# Reading a Helical Surface: An Antibody Fv Against RepC

## The target and its site

The target is the replication initiation protein RepC from *Erythrobacter donghaensis*, a member of a protein family that starts plasmid replication; the chain used here may be a single domain of it.

Target sequence: MTRKEAHLLFTSGREFIPATDDHQDWIIAACDIGKKLNINPRLMAKGFETLGIEQMLWGLHIVQWRVTEGMIDKNAGAYFNGMLRKAQTNELDLDRTIWGIRTEMGLRN

The site is mostly helical and lies between Asp22 and Ile53. It mixes greasy residues (Ile27, Ile28, Met44, Ala45, Phe48, Ile53) with charged ones: Asp22, Asp25 and Glu49 are acidic, while Lys35 and Arg42 are basic. Asp22 sits in a loop.

The binder is an antibody Fv, a heavy and a light variable domain. Residues are numbered sequentially along each chain, not by an antibody scheme.

Starting design: VH: QVQLVQSGAEVKKPGASVKLSCKASGYTFTDNDMNWVRQAPGQGLEWIGRIDHDIGDTSYAQKFQGRATLTADESTSTAYMELSSLRSEDTAVYFCARDLFKKGSAFLDYWGQGTLVTVSS VL: DIQMTQSPSSLSASVGDRVTITCRASQSIGTLLNWYQQKPGKAPKLLIYAISILLSGVPSRFSGSGSGTDFTLTISSLQPEDFATYYCQQTSLYQVTFGQGTKVEIK

Predicted complex (target, then binder):
Amino acid sequence: MTRKEAHLLFTSGREFIPATDDHQDWIIAACDIGKKLNINPRLMAKGFETLGIEQMLWGLHIVQWRVTEGMIDKNAGAYFNGMLRKAQTNELDLDRTIWGIRTEMGLRN
Amino acid sequence: QVQLVQSGAEVKKPGASVKLSCKASGYTFTDNDMNWVRQAPGQGLEWIGRIDHDIGDTSYAQKFQGRATLTADESTSTAYMELSSLRSEDTAVYFCARDLFKKGSAFLDYWGQGTLVTVSS
Amino acid sequence: DIQMTQSPSSLSASVGDRVTITCRASQSIGTLLNWYQQKPGKAPKLLIYAISILLSGVPSRFSGSGSGTDFTLTISSLQPEDFATYYCQQTSLYQVTFGQGTKVEIK
Repeated sequence: MTRKEAHLLFTSGREFIPATDDHQDWIIAACDIGKKLNINPRLMAKGFETLGIEQMLWGLHIVQWRVTEGMIDKNAGAYFNGMLRKAQTNELDLDRTIWGIRTEMGLRN
Repeated sequence: QVQLVQSGAEVKKPGASVKLSCKASGYTFTDNDMNWVRQAPGQGLEWIGRIDHDIGDTSYAQKFQGRATLTADESTSTAYMELSSLRSEDTAVYFCARDLFKKGSAFLDYWGQGTLVTVSS
Repeated sequence: DIQMTQSPSSLSASVGDRVTITCRASQSIGTLLNWYQQKPGKAPKLLIYAISILLSGVPSRFSGSGSGTDFTLTISSLQPEDFATYYCQQTSLYQVTFGQGTKVEIK
């Protein structure tokens, strides 16, 4: 997932797409999403430890998008924790999740 | 368990060099950058530099540019810090500290026990 | 060069007190602000990174807040094991600087 692709996909979260590919900007963007969604600070730490910076950012963008689309009510943290559980058991496939979102939005290659 | 085990105390004369070691265990050595921080007696913390030992990239605080050299040996999971042209004001406890991430974010989650370097005539 | 100034330099407090330590950056550092605890004769311990994210194993009485240039570490109910020196640290632009420290002492 590139910043350009994320800009096309996460239209409700464009303010959280980092301005550069500098990893410090990606950490800032991830923290800003976590703050907006009221994700517990300990869960944010678990997220960074489990996913690393890149997957953390795109995982949080997925959660933000799902909240905006009404697919997740007040349980953004629970959804994110579920994502982390899948990552810890090697069952997380963000590329497949992103493909599903693109199909749902009617976006073509 | 993540552990960083540093070499023993050093006593040096002014003008000498010192090379300290920091042996890492409990994680994949190339997954995280290593940083070096010092603390003079009764003083605060002072960052020296960092190394991404996967690619050999280093950066240093301006104060230490040209005097400090950070290296690593992946085969022994050991980071090294060499400081040249020692002066009495280099007397300090020197820590190695692991970055939670790569690319110099400097979120220093695990620290070695520290090595006292004493520079006196 | 980004300077980090902590307030106060030291404080005395009793067990159960709410303690607040502030840290000011000489320029905006975004969210790249961490807090460390150091006890005498020991290495520093990371408590909080990126302003407010608690490291695993850190008690929930610790919290961080702030933005831009002004940051706060709060201990909601001081415990005997919390008497230590606390440092803020910035890592903006891949430059690393620490505040001068705040010593928290038993009253």

The complexes are computed, and so are the verdicts on binding, which rest on how well the predicted interfaces score; nothing here is measured. The starting design has no reliable predicted placement on the target, so its side chains cannot yet be assigned contacts. It serves as the first current lead.

## The CDR-H3 tip and the CDR-L2 loop

The first design carries two mutations in CDR-H3, the third heavy-chain loop: heavy Lys103 to Leu and heavy Phe107 to Asp. In terms of binding, the pair is predicted to be a step backward from the current lead, which is kept. Neither the old residues nor the new ones have a dependable contact. Together the mutations remove a positive charge and replace an aromatic ring with an acid, which may suit a partly acidic, partly greasy surface poorly. The two effects cannot be separated.

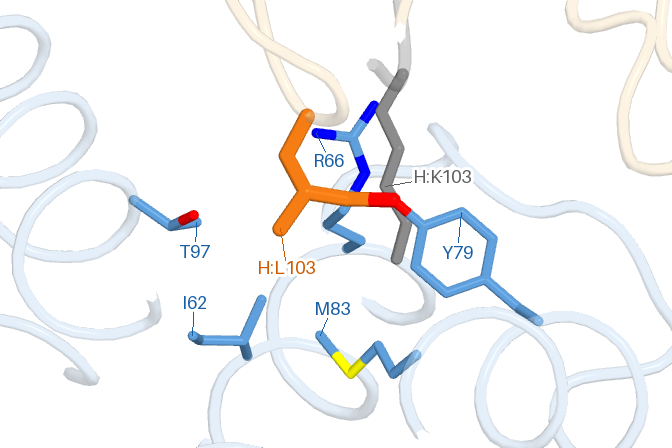
Heavy Lys103 to Leu, with the old side chain in gray, the new one in orange and target residues Ile62, Arg66, Tyr79, Met83 and Thr97 in blue. In every panel, a dashed line is a polar contact in that particular model; the text goes by what most predictions agree on, which may be fewer bonds.

The next design changes light Leu55 to Trp, in CDR-L2, the second light-chain loop. Versus the current lead, the Trp55 variant is probably the weaker binder, and the lead stands. No trustworthy contact is seen for either side chain. Trp is far bulkier than Leu, and the loop may not accommodate it, though the model cannot show this directly.

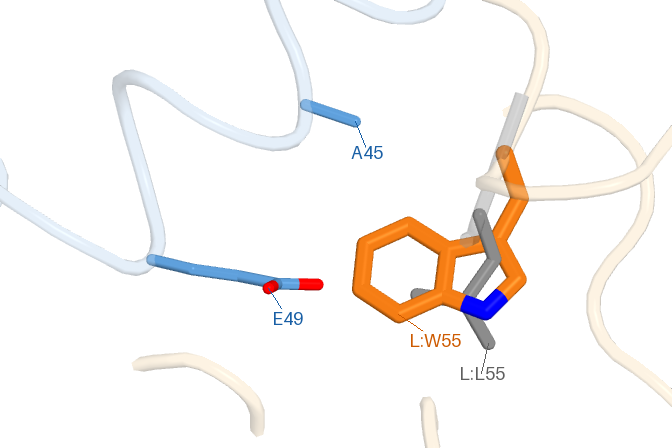
Light Leu55 to Trp, drawn with target residues Ala45 and Glu49.

Heavy Phe107 to Trp is now combined with light Ile53 to Val, again pairing CDR-H3 with CDR-L2. The variant's engagement with the target likely fades, so neither mutation is carried forward. With the placement still unsettled, there are no contacts to compare. One change enlarges an aromatic side chain and the other trims an aliphatic one; which of them matters more is unknown.

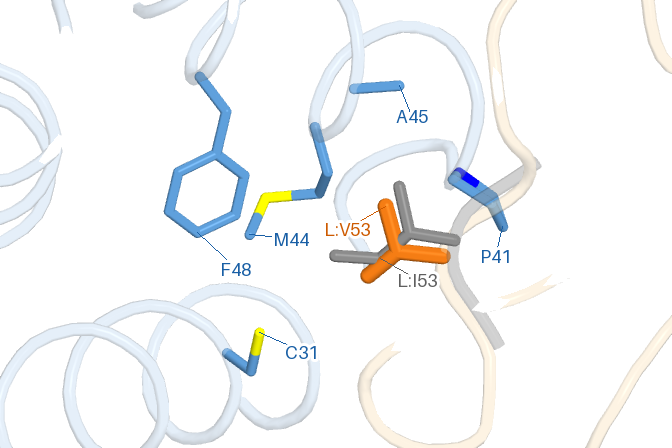
Light Ile53 to Val, drawn with target residues Cys31, Pro41, Met44, Ala45 and Phe48.

Light Ser56 to Lys puts a long, positively charged side chain at the end of CDR-L2, where a small polar one had been. Versus the current lead, Lys56 is predicted to bind worse, and Ser56 is retained. Neither residue has a defined partner on the target. A positive charge might be expected to help near acidic residues, but the contacts offer no sign that it finds one.

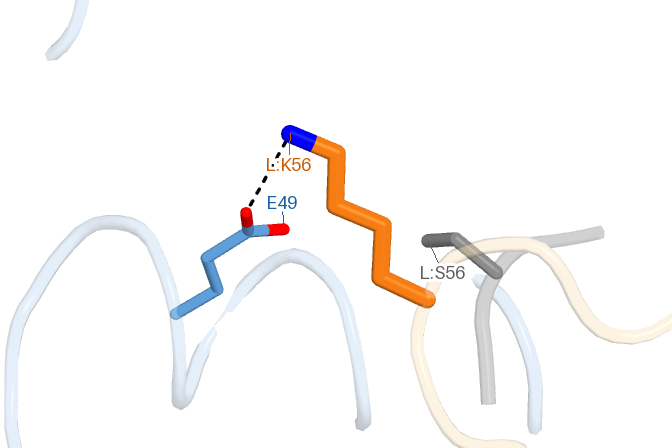
Light Ser56 to Lys, drawn with target residue Glu49.

Three mutations come together next: heavy Phe107 to Trp, light Tyr49 to Lys and light Ser56 to Thr. Light Tyr49 is a framework residue just ahead of CDR-L2. With all three in place, the binder is predicted to underperform the current lead, which remains unchanged. None of the positions has a reliable contact before or after. Replacing Tyr49 gives up an aromatic ring for a flexible charge, a plausible cost, but the blame cannot be divided among the three.

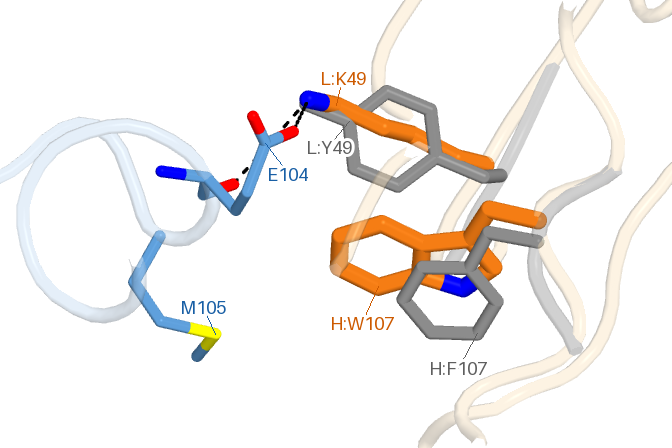
Light Tyr49 to Lys and heavy Phe107 to Trp, drawn with target residues Glu104 and Met105.

The following design swaps heavy Phe107 for Leu and light Ser56 for Leu. In terms of binding, this pair is predicted to be a step backward from the current lead, and both mutations are dropped. The contacts, still undefined on both sides of the change, do not explain why. Leu107 stays greasy but loses the aromatic ring, while Leu56 exchanges a polar side chain for a greasy one; either could contribute.

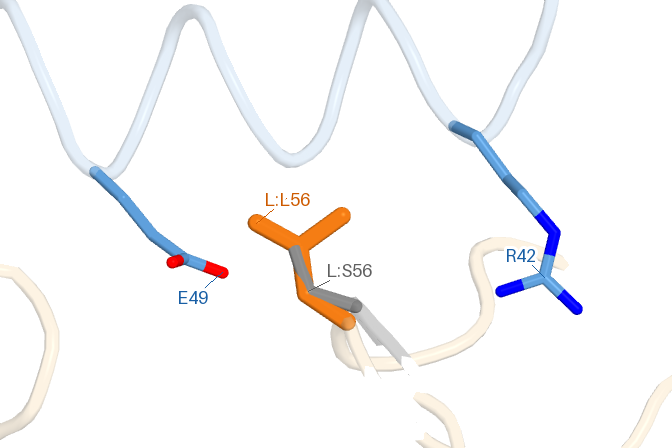
Light Ser56 to Leu, drawn with target residues Arg42 and Glu49.

## The CDR-L1 and CDR-L2 faces

Two leucines become isoleucines in the next design: light Leu32 to Ile in CDR-L1, the first light-chain loop, and light Leu55 to Ile in CDR-L2. Versus the current lead, the double variant is probably the weaker binder, so both leucines stay. No contact is resolved at either position. Leu and Ile are equally greasy and equal in size, so the difference may lie in shape, since Ile branches closer to the backbone.

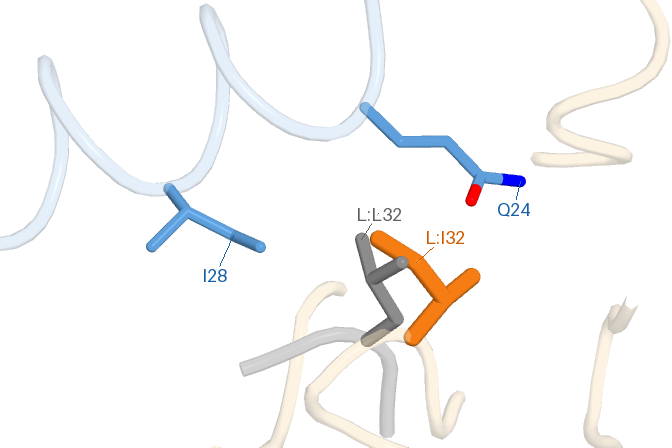
Light Leu32 to Ile, drawn with target residues Gln24 and Ile28.

Light Ile53 to Leu makes the opposite exchange, in the middle of CDR-L2. The variant's engagement with the target likely intensifies, and by a wide margin; Leu53 enters the current lead. Ile53 had no dependable contact, whereas Leu53 is placed against the target's Pro41, Met44, Ala45 and Phe48. This is a greasy patch, and a side chain that branches farther from the backbone may fill it better. The mutation adds no bulk, so shape rather than size is the likelier reason.

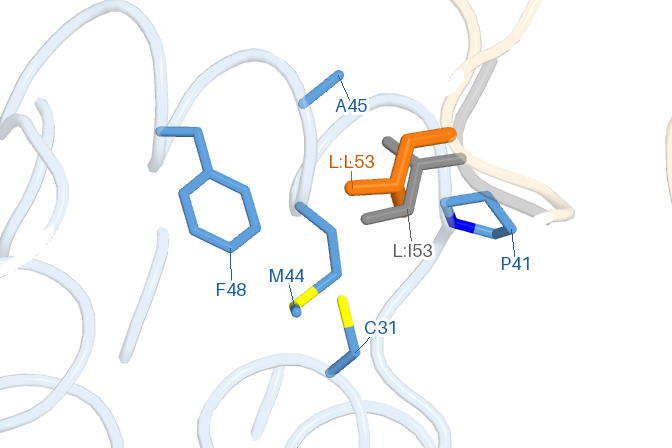
Light Ile53 to Leu, drawn with target residues Cys31, Pro41, Met44, Ala45 and Phe48.

## The CDR-H3 loop

With a defined interface to build on, heavy Ser105 to Arg is tried in CDR-H3. Versus the current lead, Arg105 is predicted to bind much worse, and Ser105 is kept. Ser105 has only a glancing contact with the target's Ile27; with Arg there, the confident placement disappears. In this version of the binder, a long charged side chain beside a greasy residue may be hard to accommodate.

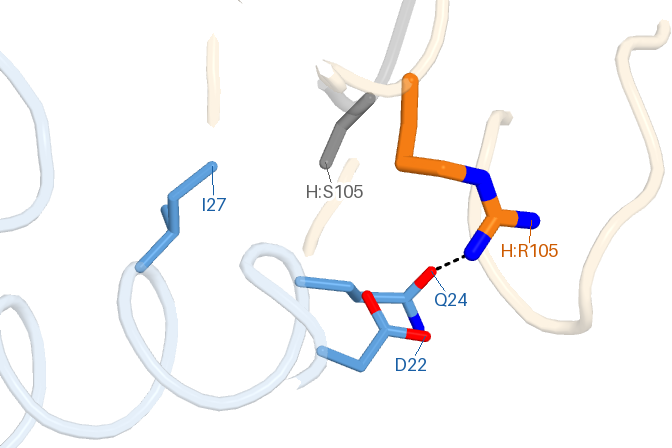
Heavy Ser105 to Arg, drawn with target residues Asp22, Gln24 and Ile27.

Heavy Phe101 to Leu, also in CDR-H3, is joined by light Ile51 to Ala in CDR-L2. With both in place, the binder is predicted to outperform the current lead and replaces it. Leu101 rests against the target's Phe48 and Ile53, just as Phe101 did, and position 51 has no lasting target contact in either form. The contacts therefore do not account for the gain, nor do they show which mutation brings it. They do suggest that a greasy residue at 101 need not be aromatic.

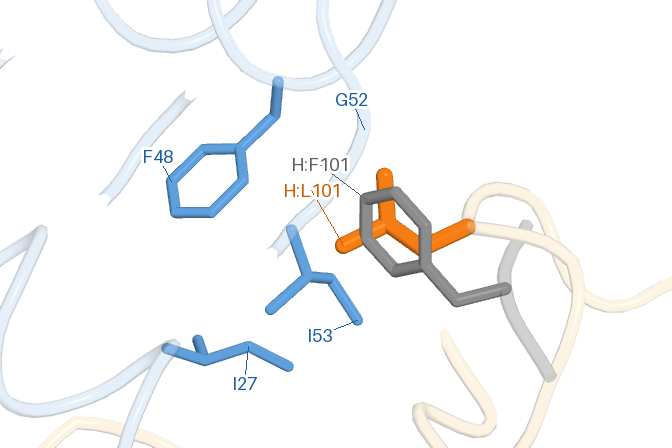
Heavy Phe101 to Leu, drawn with target residues Ile27, Phe48, Gly52 and Ile53.

## CDR-L1 and its surroundings

Light Leu32 to Asn and light Leu54 to Tyr now place polar groups in CDR-L1 and CDR-L2. In terms of binding, the pair is predicted to be a large step backward from the current lead, which is retained. Leu32 had lain against the target's Gln24, Ile27 and Ile28. Asn32 hydrogen-bonds to both the side chain and the backbone of Gln24 and still touches Ile28, but loses Ile27. Tyr54 keeps its contact with Arg42 and adds a hydrogen bond to it.

Elsewhere, heavy Leu101 reaches Ile27, heavy Lys102 reaches Gly52, and the backbone of heavy Ser105 hydrogen-bonds to Gln24. In exchange, the backbone of light Leu93 loses its hydrogen bond to Gln24, and light Tyr94 loses both its hydrogen bond to Asp22 and its contact with Gln24. The new polar contacts may not repay the lost greasy contact and rearranged neighbors, but the two mutations remain entangled.

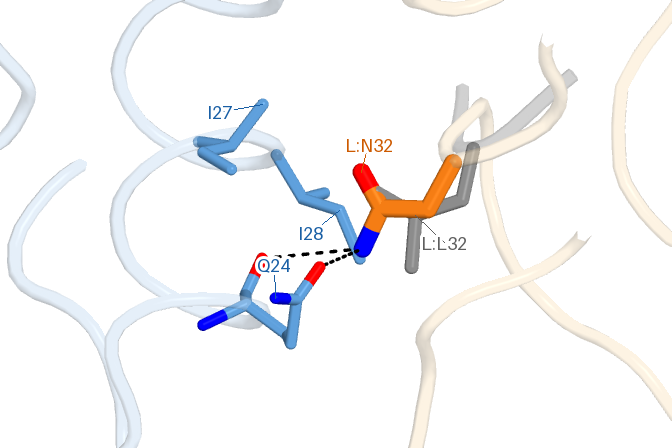
Light Leu32 to Asn, drawn with target residues Gln24, Ile27 and Ile28.

Heavy Ser105 to Arg returns, this time on a lead that carries heavy Leu101 and light Ala51. Versus that lead, the Arg105 variant is probably the weaker binder by a wide margin, and Ser105 stays again. As before, a slight contact with Ile27 gives way to an interface with no dependable placement. The two changes made since the earlier attempt evidently do not make Arg105 acceptable, perhaps because its bulk and charge are still poorly accommodated.

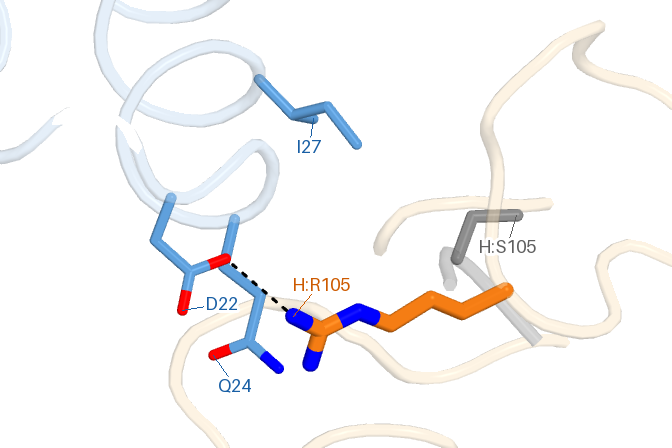
Heavy Ser105 to Arg on the updated lead, drawn with target residues Asp22, Gln24 and Ile27.

Light Gly30 to Arg gives CDR-L1 a long, positively charged side chain where there had been none. The variant's engagement with the target likely intensifies, and Arg30 joins the current lead. Gly30 only grazes Ile28; Arg30 lies firmly against it and forms a salt bridge with the target's Asp25. Light Leu32 gives up its contact with Ile27 in the process. Pairing opposite charges is the natural explanation for the gain, and it apparently outweighs that loss.

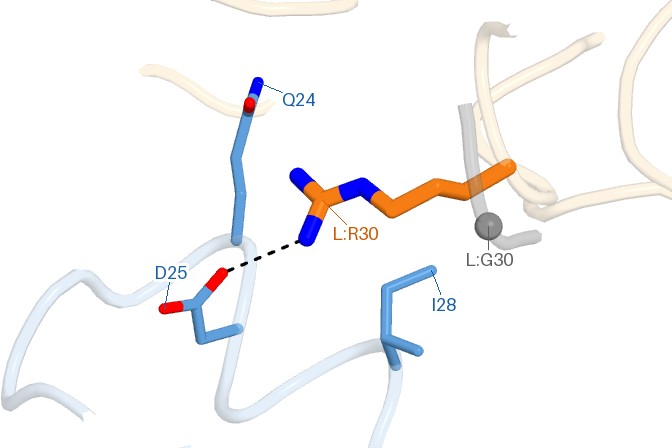
Light Gly30 to Arg, drawn with target residues Gln24, Asp25 and Ile28.

## CDR-H3 beside the light chain

The next design combines heavy Ser105 to Arg and heavy Ala106 to Gly, neighbors in CDR-H3, with light Leu55 to Arg in CDR-L2. Versus the current lead, the triple variant is predicted to bind better, and all three mutations are carried forward. Yet the local contacts change little. Arg105 lightly touches Gln24 where Ser105 lightly touched Ile27, Gly106 has no steady contact, as Ala106 had none, and Arg55 keeps the same marginal contacts with Arg42, Ala45 and Glu49 as Leu55. Added positive charge near the acidic residues may help, but the contacts do not establish it. Arg105 alone failed on earlier leads, so its acceptance here depends on context, and no single mutation can claim the gain.

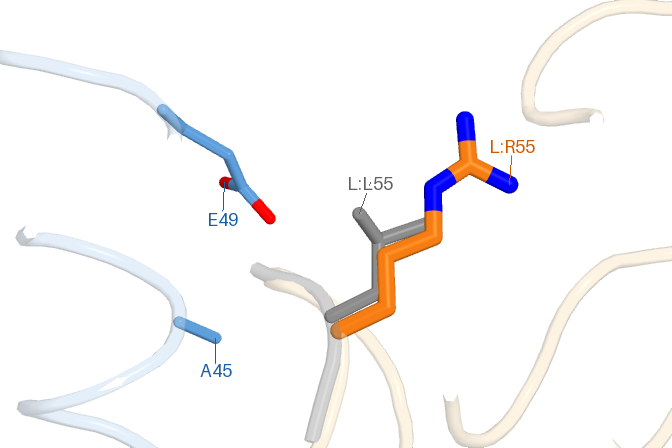
Light Leu55 to Arg, drawn with target residues Ala45 and Glu49.

Heavy Lys102 to Arg is a conservative change in CDR-H3. With Arg102 in place, the binder is predicted to match the current lead, which keeps Lys102. Both side chains make only peripheral contact with the target's Ile53. They carry the same charge and are similar in length, which probably explains the even result.

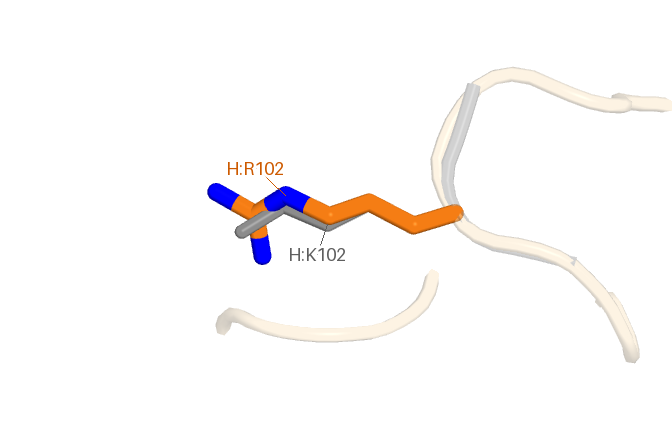
Heavy Lys102 to Arg, with no target residue close enough to be drawn.

Arg102 appears again, now with light Ser52 to Thr in CDR-L2 and light Tyr94 to Phe in CDR-L3, the third light-chain loop. In terms of binding, the trio is predicted to be neither a gain nor a loss relative to the current lead, which is left as it was. Arg102 adds a slight contact with His23, and Thr52 keeps the faint one that Ser52 had with Pro41.

Position 94 changes most. Tyr94 contacts Asp22 and Gln24 and hydrogen-bonds to Asp22 and to the backbone of Gln24; Phe94, lacking the hydroxyl, only skims Asp22. The backbone of light Leu93 also loses its hydrogen bond to Gln24. Meanwhile heavy Arg105 gains a salt bridge with Asp22, and the backbones of heavy Gly104 and Arg105 gain hydrogen bonds to Gln24. These gains may offset the losses.

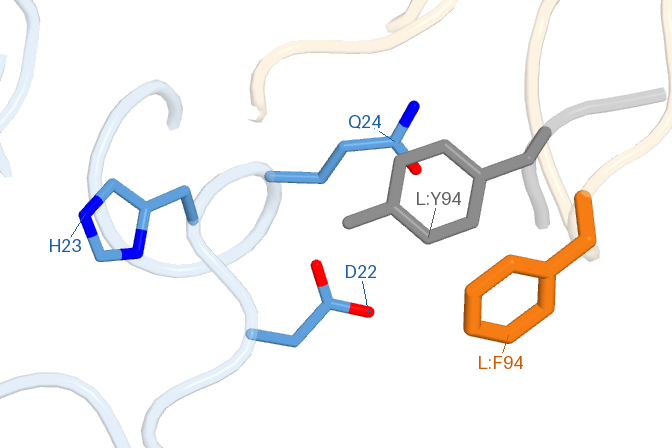
Light Tyr94 to Phe, drawn with target residues Asp22, His23 and Gln24.

Light Leu32 to Asn is now tested by itself. Versus the current lead, the Asn32 variant is probably the weaker binder by a wide margin, and Leu32 is kept. Leu32 rests against Gln24 and Ile28, while Asn32 makes only weak contact with either. The backbone of light Leu93 loses its hydrogen bond to Gln24, and light Tyr94 loses its packing against Asp22 and its hydrogen bond to the backbone of Gln24. Heavy Arg105 gains a salt bridge with Asp22, evidently not enough to compensate. A small polar side chain is probably a poor substitute for a greasy one here.

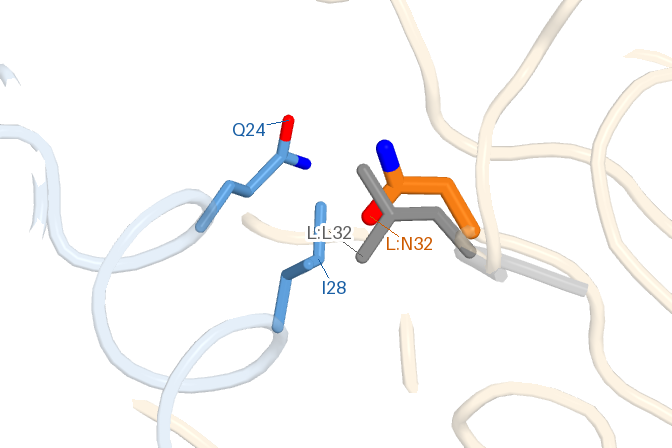
Light Leu32 to Asn, tested alone, drawn with target residues Gln24 and Ile28.

Light Arg30 to Phe and light Arg55 to Glu remove two positive charges, one from CDR-L1 and one from CDR-L2. The variant's engagement with the target likely fades, and severely, so both arginines remain. Arg30 had paired with Asp25 and rested on Ile28, while Arg55 had only marginal contacts with Arg42, Ala45 and Glu49. With both replaced, the interface no longer has a dependable placement. Losing the charge pair with Asp25 is a likely cause, and an acid near Glu49 may add repulsion, but the two effects are not separated.

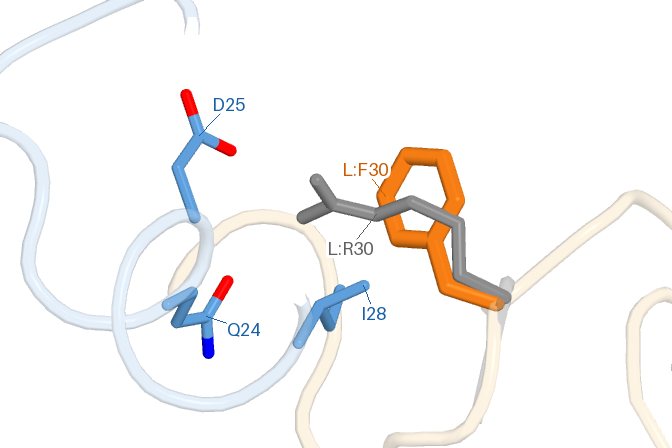
Light Arg30 to Phe, with the variant laid onto the earlier design's pose and target residues Gln24, Asp25 and Ile28 drawn.

## The assembled interface

The best design overall is the lead that gained heavy Arg105, heavy Gly106 and light Arg55. It also carries heavy Leu101 and light Arg30, Ala51 and Leu53. It is predicted to bind far better than the starting design, through a confidently modelled interface.

Final design: VH: QVQLVQSGAEVKKPGASVKLSCKASGYTFTDNDMNWVRQAPGQGLEWIGRIDHDIGDTSYAQKFQGRATLTADESTSTAYMELSSLRSEDTAVYFCARDLLKKGRGFLDYWGQGTLVTVSS VL: DIQMTQSPSSLSASVGDRVTITCRASQSIRTLLNWYQQKPGKAPKLLIYAASLLRSGVPSRFSGSGSGTDFTLTISSLQPEDFATYYCQQTSLYQVTFGQGTKVEIK

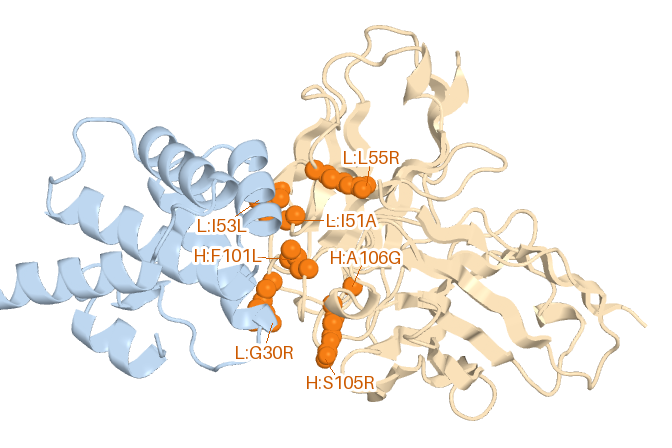
The whole final complex, with the target in pale blue, the binder in pale orange and the side chains that differ from the start as orange spheres.

## What this target wants from a binder

The predictions favor a greasy center with charged and polar contacts around it. Light position 53 is the clearest case: Leu is strongly preferred to Ile against Met44, Ala45 and Phe48, and Val did no better, though it was tried only alongside another mutation. Heavy Leu100 and Leu101 extend this greasy contact to Glu49, Phe48 and Ile53. Light position 32 also wants Leu, since Asn is much worse even when tested alone; Ile looks unfavorable too, but only in a pair.

Light position 30 favors Arg, which can meet Asp25. Phe there coincided with a collapse of the interface, though Glu55 was present as well. At light position 55, Trp is disfavored, Arg is tolerated in a successful combination, and Glu looks risky. Light Ser56 is best left alone: Lys was worse by itself, and Thr and Leu fared no better in combinations.

Light Tyr49 hydrogen-bonds to Glu49 and to the backbone of Ala45, which makes it worth keeping; Lys there was tried only in a losing trio. Light Tyr94 bonds to Asp22 and to the backbone of Gln24, yet Phe can be tolerated when other contacts rearrange. Heavy Phe107 lies against Ile27, and designs with Asp, Trp or Leu there all fell short, always with other mutations present. Heavy Lys102 can become Arg at no predicted cost.

Heavy position 105 carries the broadest lesson. Arg was strongly disfavored on two earlier leads, then accepted alongside Gly106 and light Arg55 on a lead that already had light Arg30. Against this target, the predictions favor settling the greasy contacts, matching the acidic residues with positive charge, and judging each mutation in the context of the binder that carries it.